# Nanobody edits against a bacterial YdhG-like domain

This site on a bacterial YdhG-like domain-containing protein poses a problem of mixed chemistry. Its strands present tyrosines and other largely nonpolar side chains, while nearby loops present acids, bases and backbone groups. A binder must cover the greasy surface while supplying partners for any polar groups it buries. All structures and binding effects here are computed, not measured.

Target sequence: MSGNKTKPNNVSVDEFLATVSQERADEARKIIAIMARITGEPAVMWGPSIIGFGSVHYKYDSGREGDMPLLGFSPRKASLTIYFMEGFDQYEDELAQLGKVRTSKGCLYVTKLTNIDIGVLTNMIESSYKLYIKT

Starting nanobody: QVQLVESGGGLVQPGGSLRLSCAASGITSSFYVMGWYRQAPGKQRELVARSLLSGAAIYADSVKGRFTISRDNDKSTVYLQMNSLKPEDTAVYYCNIVIFDFRPPSDTESWGQGTQVTVSS

Predicted starting complex, target first:
């Protein structure tokens, strides 16, 4: 039983960040510090561009199984993309205070960290993490 | 393309129970979340419950303690057990899936066509 799952890889986060602009790398390191502090986990590459923290194992009744990071984000050319797999329905107040962002159903897109309140973002990330440590 | 097939809606008296199910097909990623939303006439669609891969579940305050989301991961099916139903729960209930992709980072949302739940004496 195999799945098409994203896995940690051997590329170091520092090696990956050398491939993006210096501004984006500096922003990514700020998000890394936040997520590492919240999770107590080191930053690890998942796939080609995702920086993830922690791991949770899941198993379907069929025996199909895999791993996923507890928190993750990707420093992209156009934006930092931060996963909130629980969606944003519960973050209406935070999103109103956060600043200049865009959302999909489960991704937060931040063009520049200086356009947002990092404290509000930190609170959202912490709330998201707490969902995954309750099983 | 992902398709969602809902079932289990109907007419029930206050205090009664219903179990909704939603079978998903065409899922190619192991990273997805499924859930239930509802829309009453003249109101906006609202989250009812969402099931995460980690086993965590999110519920609207109005349904906590009465509704339980669960899933059969073998068939990518999600269920909503609805107990102690009230007239206020009358709505069209929609199954939802969000599939996450990492190449590149993105998500794709799909909806079912909805199933009517009517709670009336």
């Amino acid at each position: 039983m195999s799945g098409n799952k994203t896995k940690p890889n051997n590329v170091s986060v520092d090696e990956f960040l050398a491939t993006v602009s210096q501004e984006r790398a500096d922003e990514a390191r700020k998000i890394i510090a936040i997520m590492a502090r919240i999770t107590g986990e080191p930053a690890v590459m998942w796939g080609p561009s995702i920086i993830g923290f922690g791991s949770v194992h899941y198993k379907y009744d069929s025996g199909r199984e895999g791993d996923m990071p507890l928190l993750g984000f990707s420093p992209r050319k156009a934006s930092l993309t931060i996963y909130f797999m629980e969606g944003f329905d519960q973050y209406e107040d935070e999103l109103a205070q956060l600043g200049k962002v865009r959302t999909s159903k489960g991704c937060l897109y931040v063009t520049k960290l200086t356009n947002i309140d990092i404290g509000v973002l930190t609170n959202m990330i912490e709330s998201s993490y707490k969902l995954y440590i309750k099983t | 393309q992902v398709q969602l097939v809902e079932s289990g809606g109907g007419l029930v008296q206050p205090g009664g129970s219903l179990r909704l199910s939603c079978a998903a097909s065409g899922i190619t990623s192991s990273f997805y979340v499924m859930g239930w939303y509802r829309q009453a006439p003249g109101k906006q669609r609202e989250l009812v419950a969402r099931s995460l891969l980690s086993g965590a579940a999110i519920y609207a305050d109005s349904v906590k303690g009465r509704f339980t989301i669960s899933r059969d991961n073998d068939k990518s099916t999600v269920y909503l057990q609805m107990n102690s139903l009230k007239p206020e729960d009358t709505a069209v209930y929609y199954c939802n899936i969000v599939i996450f992709d990492f190449r590149p980072p993105s998500d794709t949302e799909s909806w079912g066509q909805g199933t009517q739940v009517t709670v009336s004496s």

Numbering is sequential along each chain and follows no antibody scheme. Each step edits the incumbent, the best design so far, and is compared with it.

## Step 1: R50G and I58P

Both edits fall in the binder's CDR2. Arg50 forms a salt bridge with target Asp89 and a hydrogen bond to the backbone of target Glu86, while Ile58 packs on target Glu86 and Leu131. The predicted effect of the pair is a looser hold, and the incumbent stays.

No reliable pose emerges. Glycine cannot replace arginine's polar contacts and proline may distort the backbone, so either could be responsible.

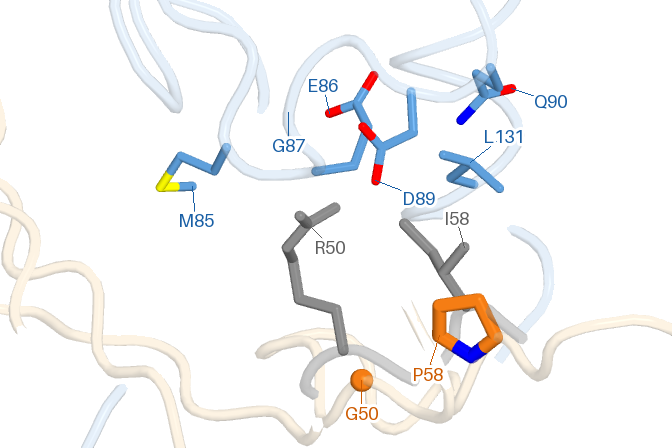
R50G and I58P near target Glu86, Asp89 and Leu131, with old side chains gray, new ones orange and target residues blue. Each close-up shows one of several predicted models, with close polar atoms joined by dashes; the text goes by what most predictions agree on, which may be fewer bonds.

## Step 2: L53I

Binder Leu53, in CDR2, rests on target Met68. With L53I, the binder should bind about as avidly as the incumbent, which stays.

Ile53 also rests on Met68, and binder Asp107 gains contact with target Lys105. An equally large, equally nonpolar side chain apparently does the same job.

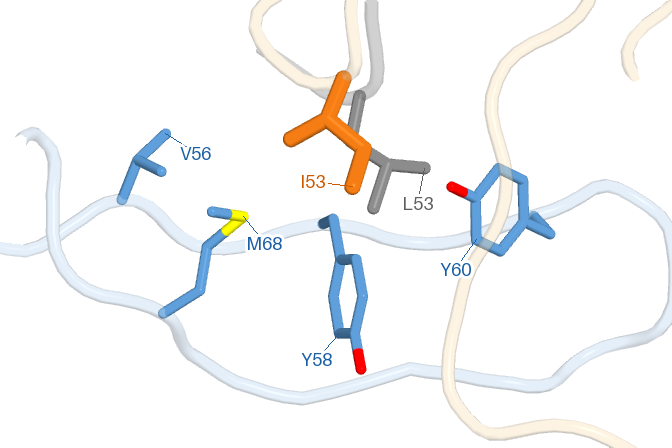
L53I with target Val56, Tyr58, Tyr60 and Met68.

## Step 3: D107E

Binder Asp107, in CDR3, hydrogen-bonds to target Ser104 and to the backbone of target Gly106 and Cys107. Set against the incumbent, D107E is predicted to be far worse, and it is discarded.

The model cannot place the variant with confidence. Since the charge is unchanged, the extra methylene probably pushes the carboxylate out of register with the target loop.

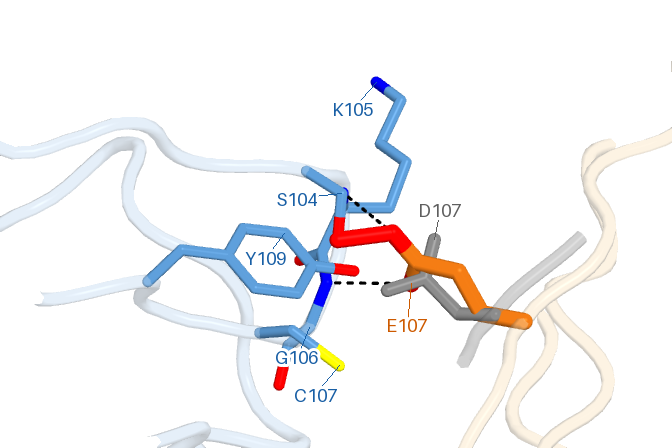
D107E at the target loop from Ser104 to Cys107.

## Step 4: A56I

Binder Ala56, in CDR2, only grazes target Leu131. The modelled interaction of the A56I variant keeps roughly the incumbent's strength, and the edit is not adopted.

Ile56 packs on Leu131, but binder Ile58 stops doing so, suggesting that one contact simply replaces another. Binder Asp107 also loses its bond to the target's Cys107 backbone, and binder Asp74 nears the like charge of target Asp61.

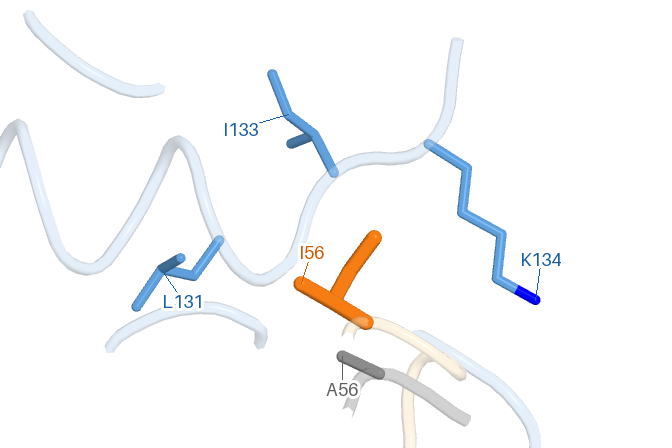
A56I with target Leu131, Ile133 and Lys134.

## Step 5: R50E and D107G

Binder Arg50 engages target Glu86 and Asp89, and binder Asp107 bonds to the target loop around Gly106. What R50E and D107G do, by prediction, is sharply reduce binding. Neither is kept.

The pose is uncertain. Glutamate would face a pair of target acids, and glycine has no side chain to offer the loop. Both are plausible causes.

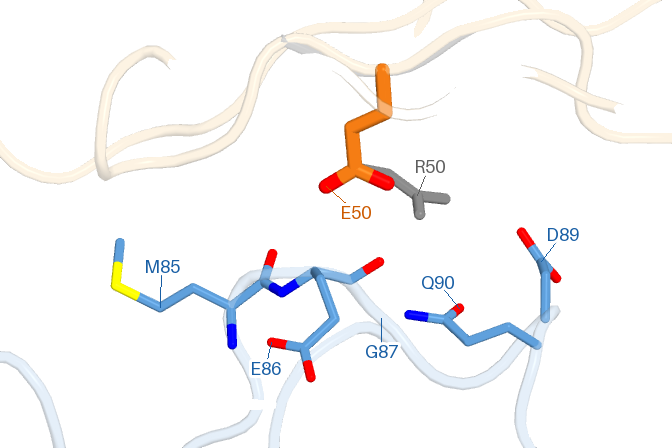
R50E, laid onto the earlier design's pose, near target Glu86 and Asp89.

## Step 6: L53T

This edit puts threonine in place of binder Leu53, which lies against target Met68. L53T is classed as reducing predicted affinity, so leucine remains.

No dependable pose is found. Threonine branches like the tolerated isoleucine but is smaller and more polar, so this spot probably needs nonpolar bulk.

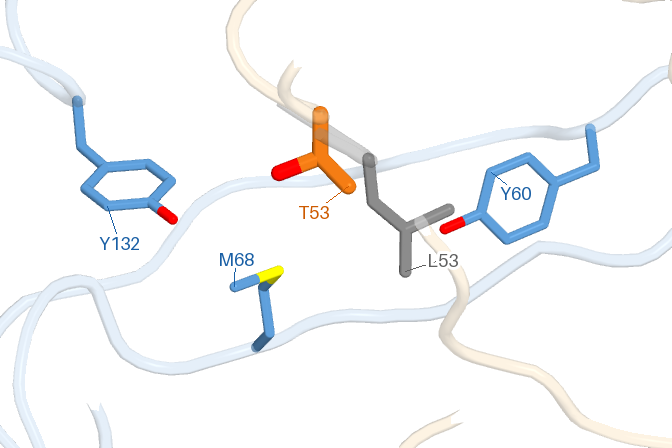
L53T with target Tyr60, Met68 and Tyr132.

## Step 7: E109S

Binder Glu109, in CDR3, packs on target Lys105 and forms a salt bridge with it. After the change to serine, the computed hold is neither clearly tighter nor looser, and the incumbent stays.

Ser109 hardly reaches the lysine. Elsewhere, binder Tyr37 gains packing on target Asp89, and binder Phe31 leaves target Thr6. The salt bridge seems to contribute little, as is common when water competes for the charges.

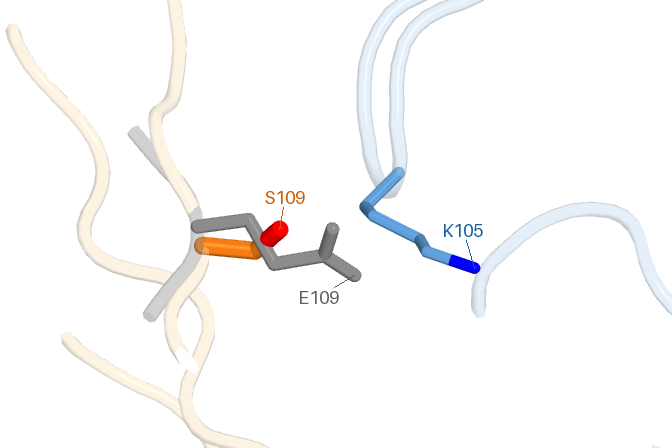
E109S with target Lys105.

## Step 8: F31N, F100G and P104L

In the binder's CDR1, Phe31 packs on target Thr6 and Met68. In CDR3, Phe100 covers target Tyr83, Met85 and Gly106, and Pro104 skims target Arg76. This variant should bind far less avidly than the incumbent and is dropped.

It has no trustworthy pose. Removing both rings likely strips away nonpolar packing, and replacing proline may loosen CDR3, but the effects cannot be separated.

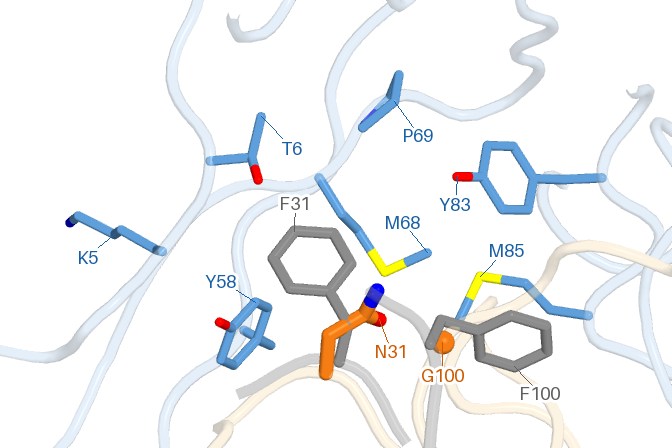
F31N and F100G, laid onto the earlier design's pose, near target Thr6, Met68, Tyr83 and Met85.

## Step 9: E109D

This edit shortens binder Glu109, the salt-bridge partner of target Lys105. Compared with the incumbent, E109D is predicted to be better, and it is carried forward.

Asp109 keeps both packing and salt bridge. Binder Asp107 also meets Lys105, binder Tyr37 packs on target Asp89, and the backbone of binder Ser76 bonds to target Asp61. Since serine costs nothing evident here, the gain may reflect how the shorter acid lets the binder settle, more than the charge pair itself.

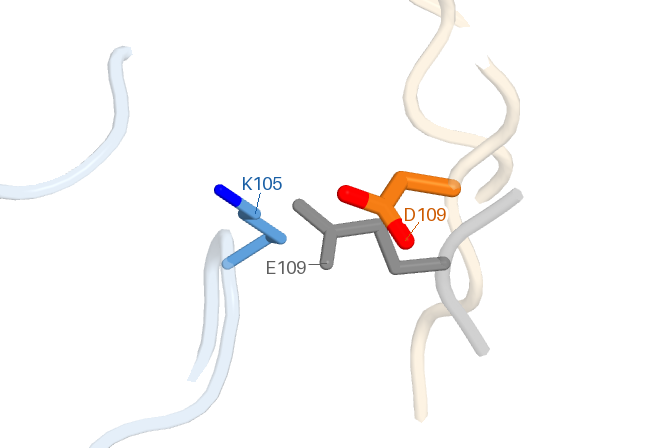
E109D with target Lys105.

## Step 10: F31V, L53I and S54N

In the incumbent, binder Phe31 packs on target Tyr58, Met68 and Met85, and its backbone bonds to target Tyr60. Binder Leu53 touches target Tyr58, and binder Ser54 touches target Tyr132. The variant's modelled interaction gains strength, and all three edits enter the incumbent.

Val31 retains only Tyr58, Ile53 spans Tyr58 and Met68, and Asn54 adds a hydrogen bond to the Tyr132 backbone. Some contacts elsewhere lapse, including that of binder Ser76 with target Asp61. Asparagine's longer polar reach is a plausible benefit, and L53I alone was neutral earlier, but no single edit can be credited.

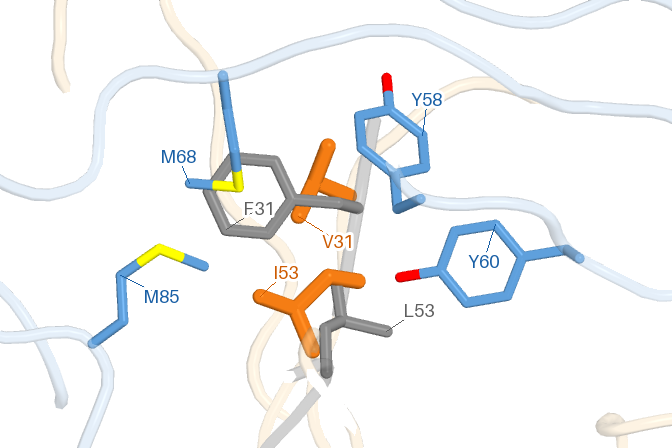
F31V and L53I with target Tyr58, Tyr60, Met68 and Met85.

## Step 11: S30A, D101S and P105D

Binder Ser30, in CDR1, brushes target Tyr60 and Arg64. In CDR3, the backbone of Asp101 bonds to target Tyr83, and Pro105 packs on target Ile50, Ser74, Arg76 and Tyr83. Together, these edits are expected to reduce binding, and the incumbent stays.

Ala30 makes a backbone bond to Tyr60, but Ser101 has no lasting contact and Asp105 barely reaches Arg76. Binder Phe100 also leaves Tyr83. New framework bonds to target Asp61 apparently fail to offset a poorly seated CDR3, though no edit is isolated.

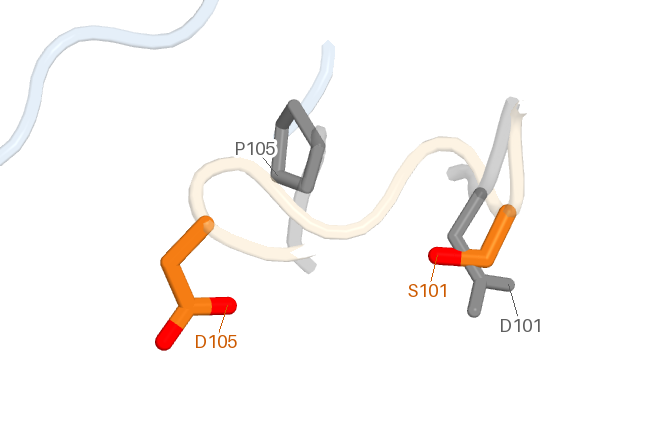
P105D and D101S, with the old binder laid onto the new pose and no target residue close enough to draw.

## Step 12: Y32F

Binder Tyr32, in CDR1, packs on target Tyr60, and the edit removes only its hydroxyl. In the prediction, Y32F falls in the strongly affinity-reducing class and is discarded.

Phe32 still packs on Tyr60, so local contacts do not explain the loss. Further away, binder Asp101 loses its bond to target Tyr83 and binder Pro105 leaves target Ile50. The hydroxyl may help position the binder's loops.

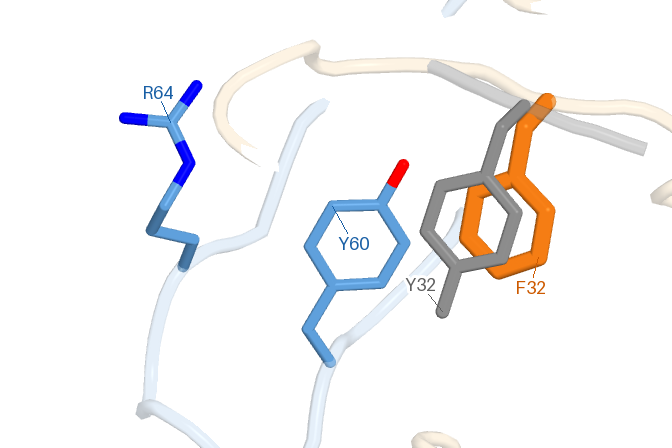
Y32F with target Tyr60 and Arg64.

## Step 13: I27S, I53M and F102R

Binder Ile27, in CDR1, has no consistent target contact. Binder Ile53 packs on target Tyr58 and Met68, and binder Phe102, in CDR3, on target Ile50 and Tyr83. The combined change gives a much looser predicted hold and is not kept.

The complex cannot be modelled confidently. Putting arginine's charge on a nonpolar patch is a likely problem, although the other edits may contribute.

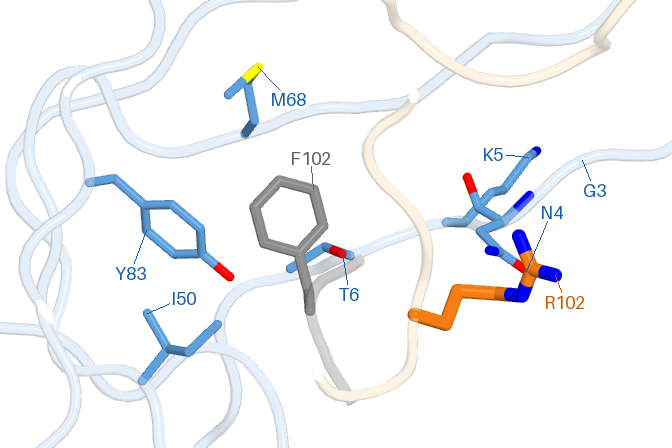
F102R, laid onto the earlier design's pose, near target Thr6, Ile50 and Tyr83.

## Step 14: S29T and D107K

Binder Ser29, in CDR1, makes no persistent contact, while binder Asp107 bonds to target Ser104 and the backbone from Lys105 to Cys107. The edited binder should bind far less avidly, so the incumbent stands.

No convincing pose results. Lysine cannot accept hydrogen bonds from backbone amides and would bring positive charge beside target Lys105. That fits the earlier sensitivity of position 107, though S29T is untested alone.

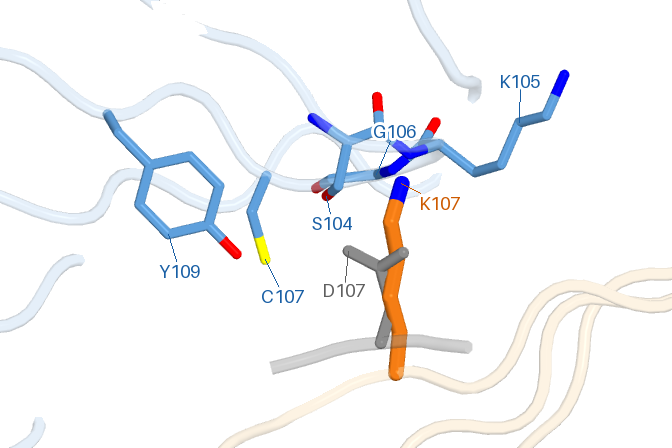
D107K, laid onto the earlier design's pose, at target Ser104, Lys105, Gly106 and Cys107.

## Step 15: I53A and D107T

Binder Ile53 covers target Tyr58 and Met68, and binder Asp107 grips the target loop from Ser104 to Cys107. Next to the incumbent, this pair is computed to be far worse, and it is dropped.

Ala53 loses steady contact. Thr107 bonds to Ser104 and packs on Gly106 but makes none of the backbone bonds, and binder Asp109 loses its salt bridge. A hydroxyl seems a poor substitute for the carboxylate, and the lost bulk at position 53 may add to the cost.

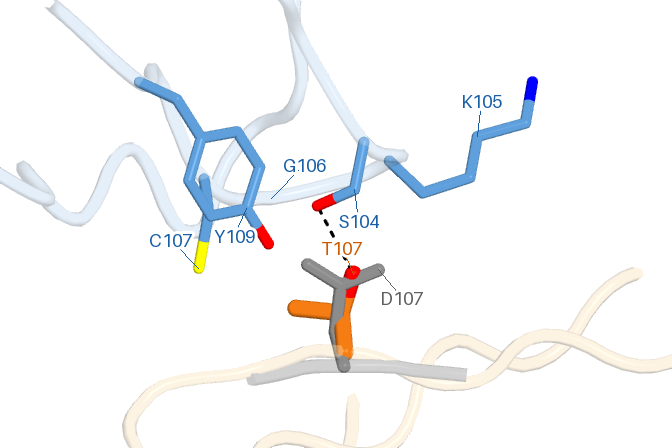
D107T at target Ser104, Lys105, Gly106 and Cys107.

## Step 16: R103D

Binder Arg103, in CDR3, packs on target Pro48, and this edit reverses its charge. The R103D variant's predicted interaction gains strength, making it the new incumbent.

Asp103 still packs on Pro48, and binder Phe102 regains contact with target Thr6. No salt bridge appears, so the contacts explain little. An acid may better suit a loop that passes target Arg76.

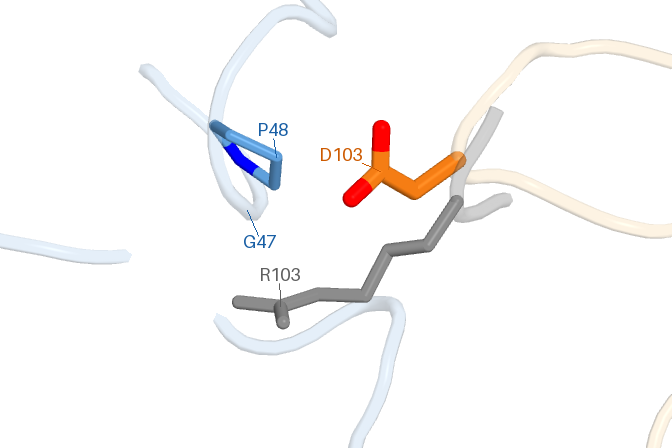
R103D with target Gly47 and Pro48.

## Step 17: V31I

In the current incumbent, binder Val31 packs on target Tyr58, Met68 and Met85. Essentially, V31I leaves predicted binding as it was, and valine stays.

Ile31 touches the same residues. The patch seems to accommodate the extra carbon without rewarding it.

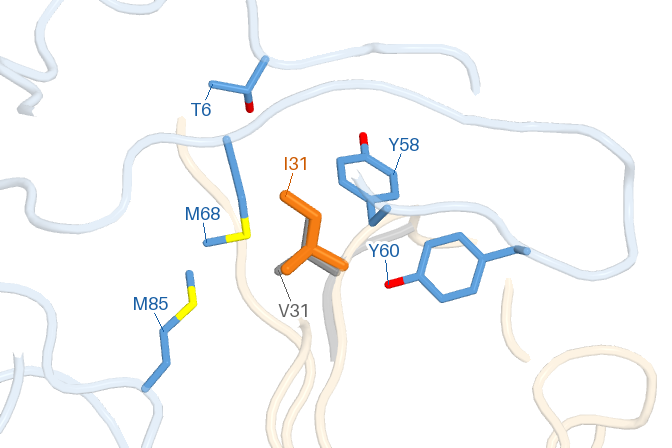
V31I with target Tyr58, Met68 and Met85.

## Step 18: S29N and V98I

Binder Ser29 lightly touches target Arg64, and binder Val98, in CDR3, packs on target Lys105. The pair is classed as enhancing predicted affinity, and both edits are kept.

Asn29 and Ile98 retain the same partners. Binder Ser76 now bonds to target Asp61 through backbone and side chain, binder Asp107 packs on target Gly106, and binder Ile58 leaves target Glu86. Isoleucine may better cover the lysine's hydrocarbon stem, but neither edit is isolated.

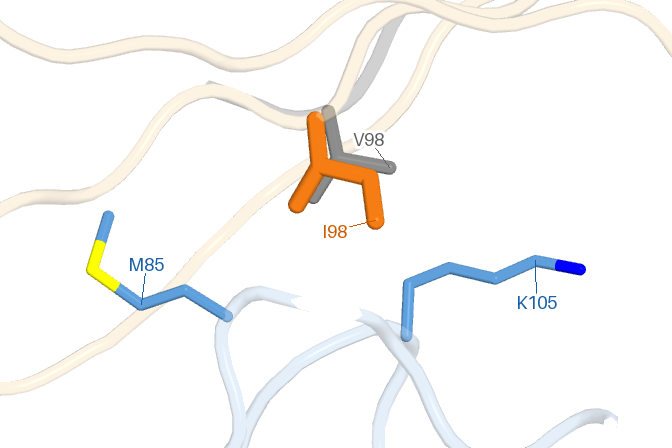
V98I with target Met85 and Lys105.

## The resulting design

The best design is the step 18 variant, carrying S29N, F31V, L53I, S54N, V98I, R103D and E109D. It is predicted to bind far better than the starting nanobody, with a confidently modelled interface.

Final sequence: QVQLVESGGGLVQPGGSLRLSCAASGITNSVYVMGWYRQAPGKQRELVARSLINGAAIYADSVKGRFTISRDNDKSTVYLQMNSLKPEDTAVYYCNIIIFDFDPPSDTDSWGQGTQVTVSS

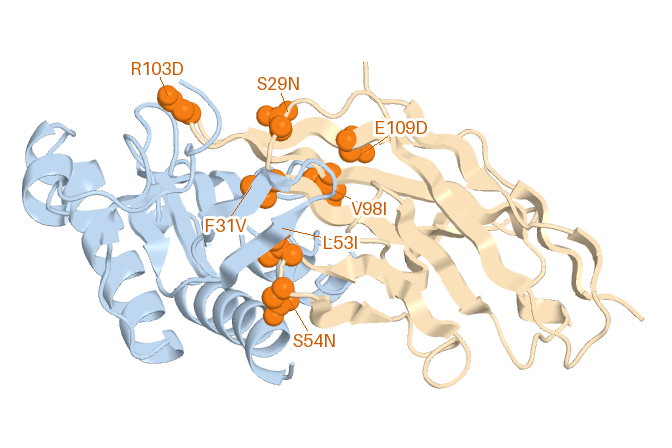
The whole final complex, with the target pale blue, the binder pale orange and side chains that differ from the start as orange spheres.

## What this target wants from a binder

The predictions favor aspartate at binder position 107, bonded to the target loop from Ser104 to Cys107. Even glutamate fares badly, so length appears to matter along with charge. Nearby, target Lys105 is well served by binder Ile98 and Asp109, although the final model shows packing there without a salt bridge.

The target surface around Ile50, Tyr83 and Met85 is covered by binder Phe100, Phe102 and Pro105, with the Asp101 backbone bonded to Tyr83. Variants replacing these residues lose predicted affinity, though always with several edits at once. Target Tyr58 and Met68 suit nonpolar side chains: valine or isoleucine at binder position 31, and leucine or isoleucine at 53.

Around this core, the models favor binder Tyr32 with its hydroxyl, and aspartate over arginine at 103. The best design also has Arg50 bonded to the target's Glu86 backbone and Asn54 bonded to target Tyr132 and Thr135, though neither position is tested alone.

The predictions argue against replacing binder Asp107 or Tyr32, shrinking position 53, putting charge on the nonpolar patch, or facing target Glu86 and Asp89 with another acid. Extra bulk on surface that is already covered is predicted to add little.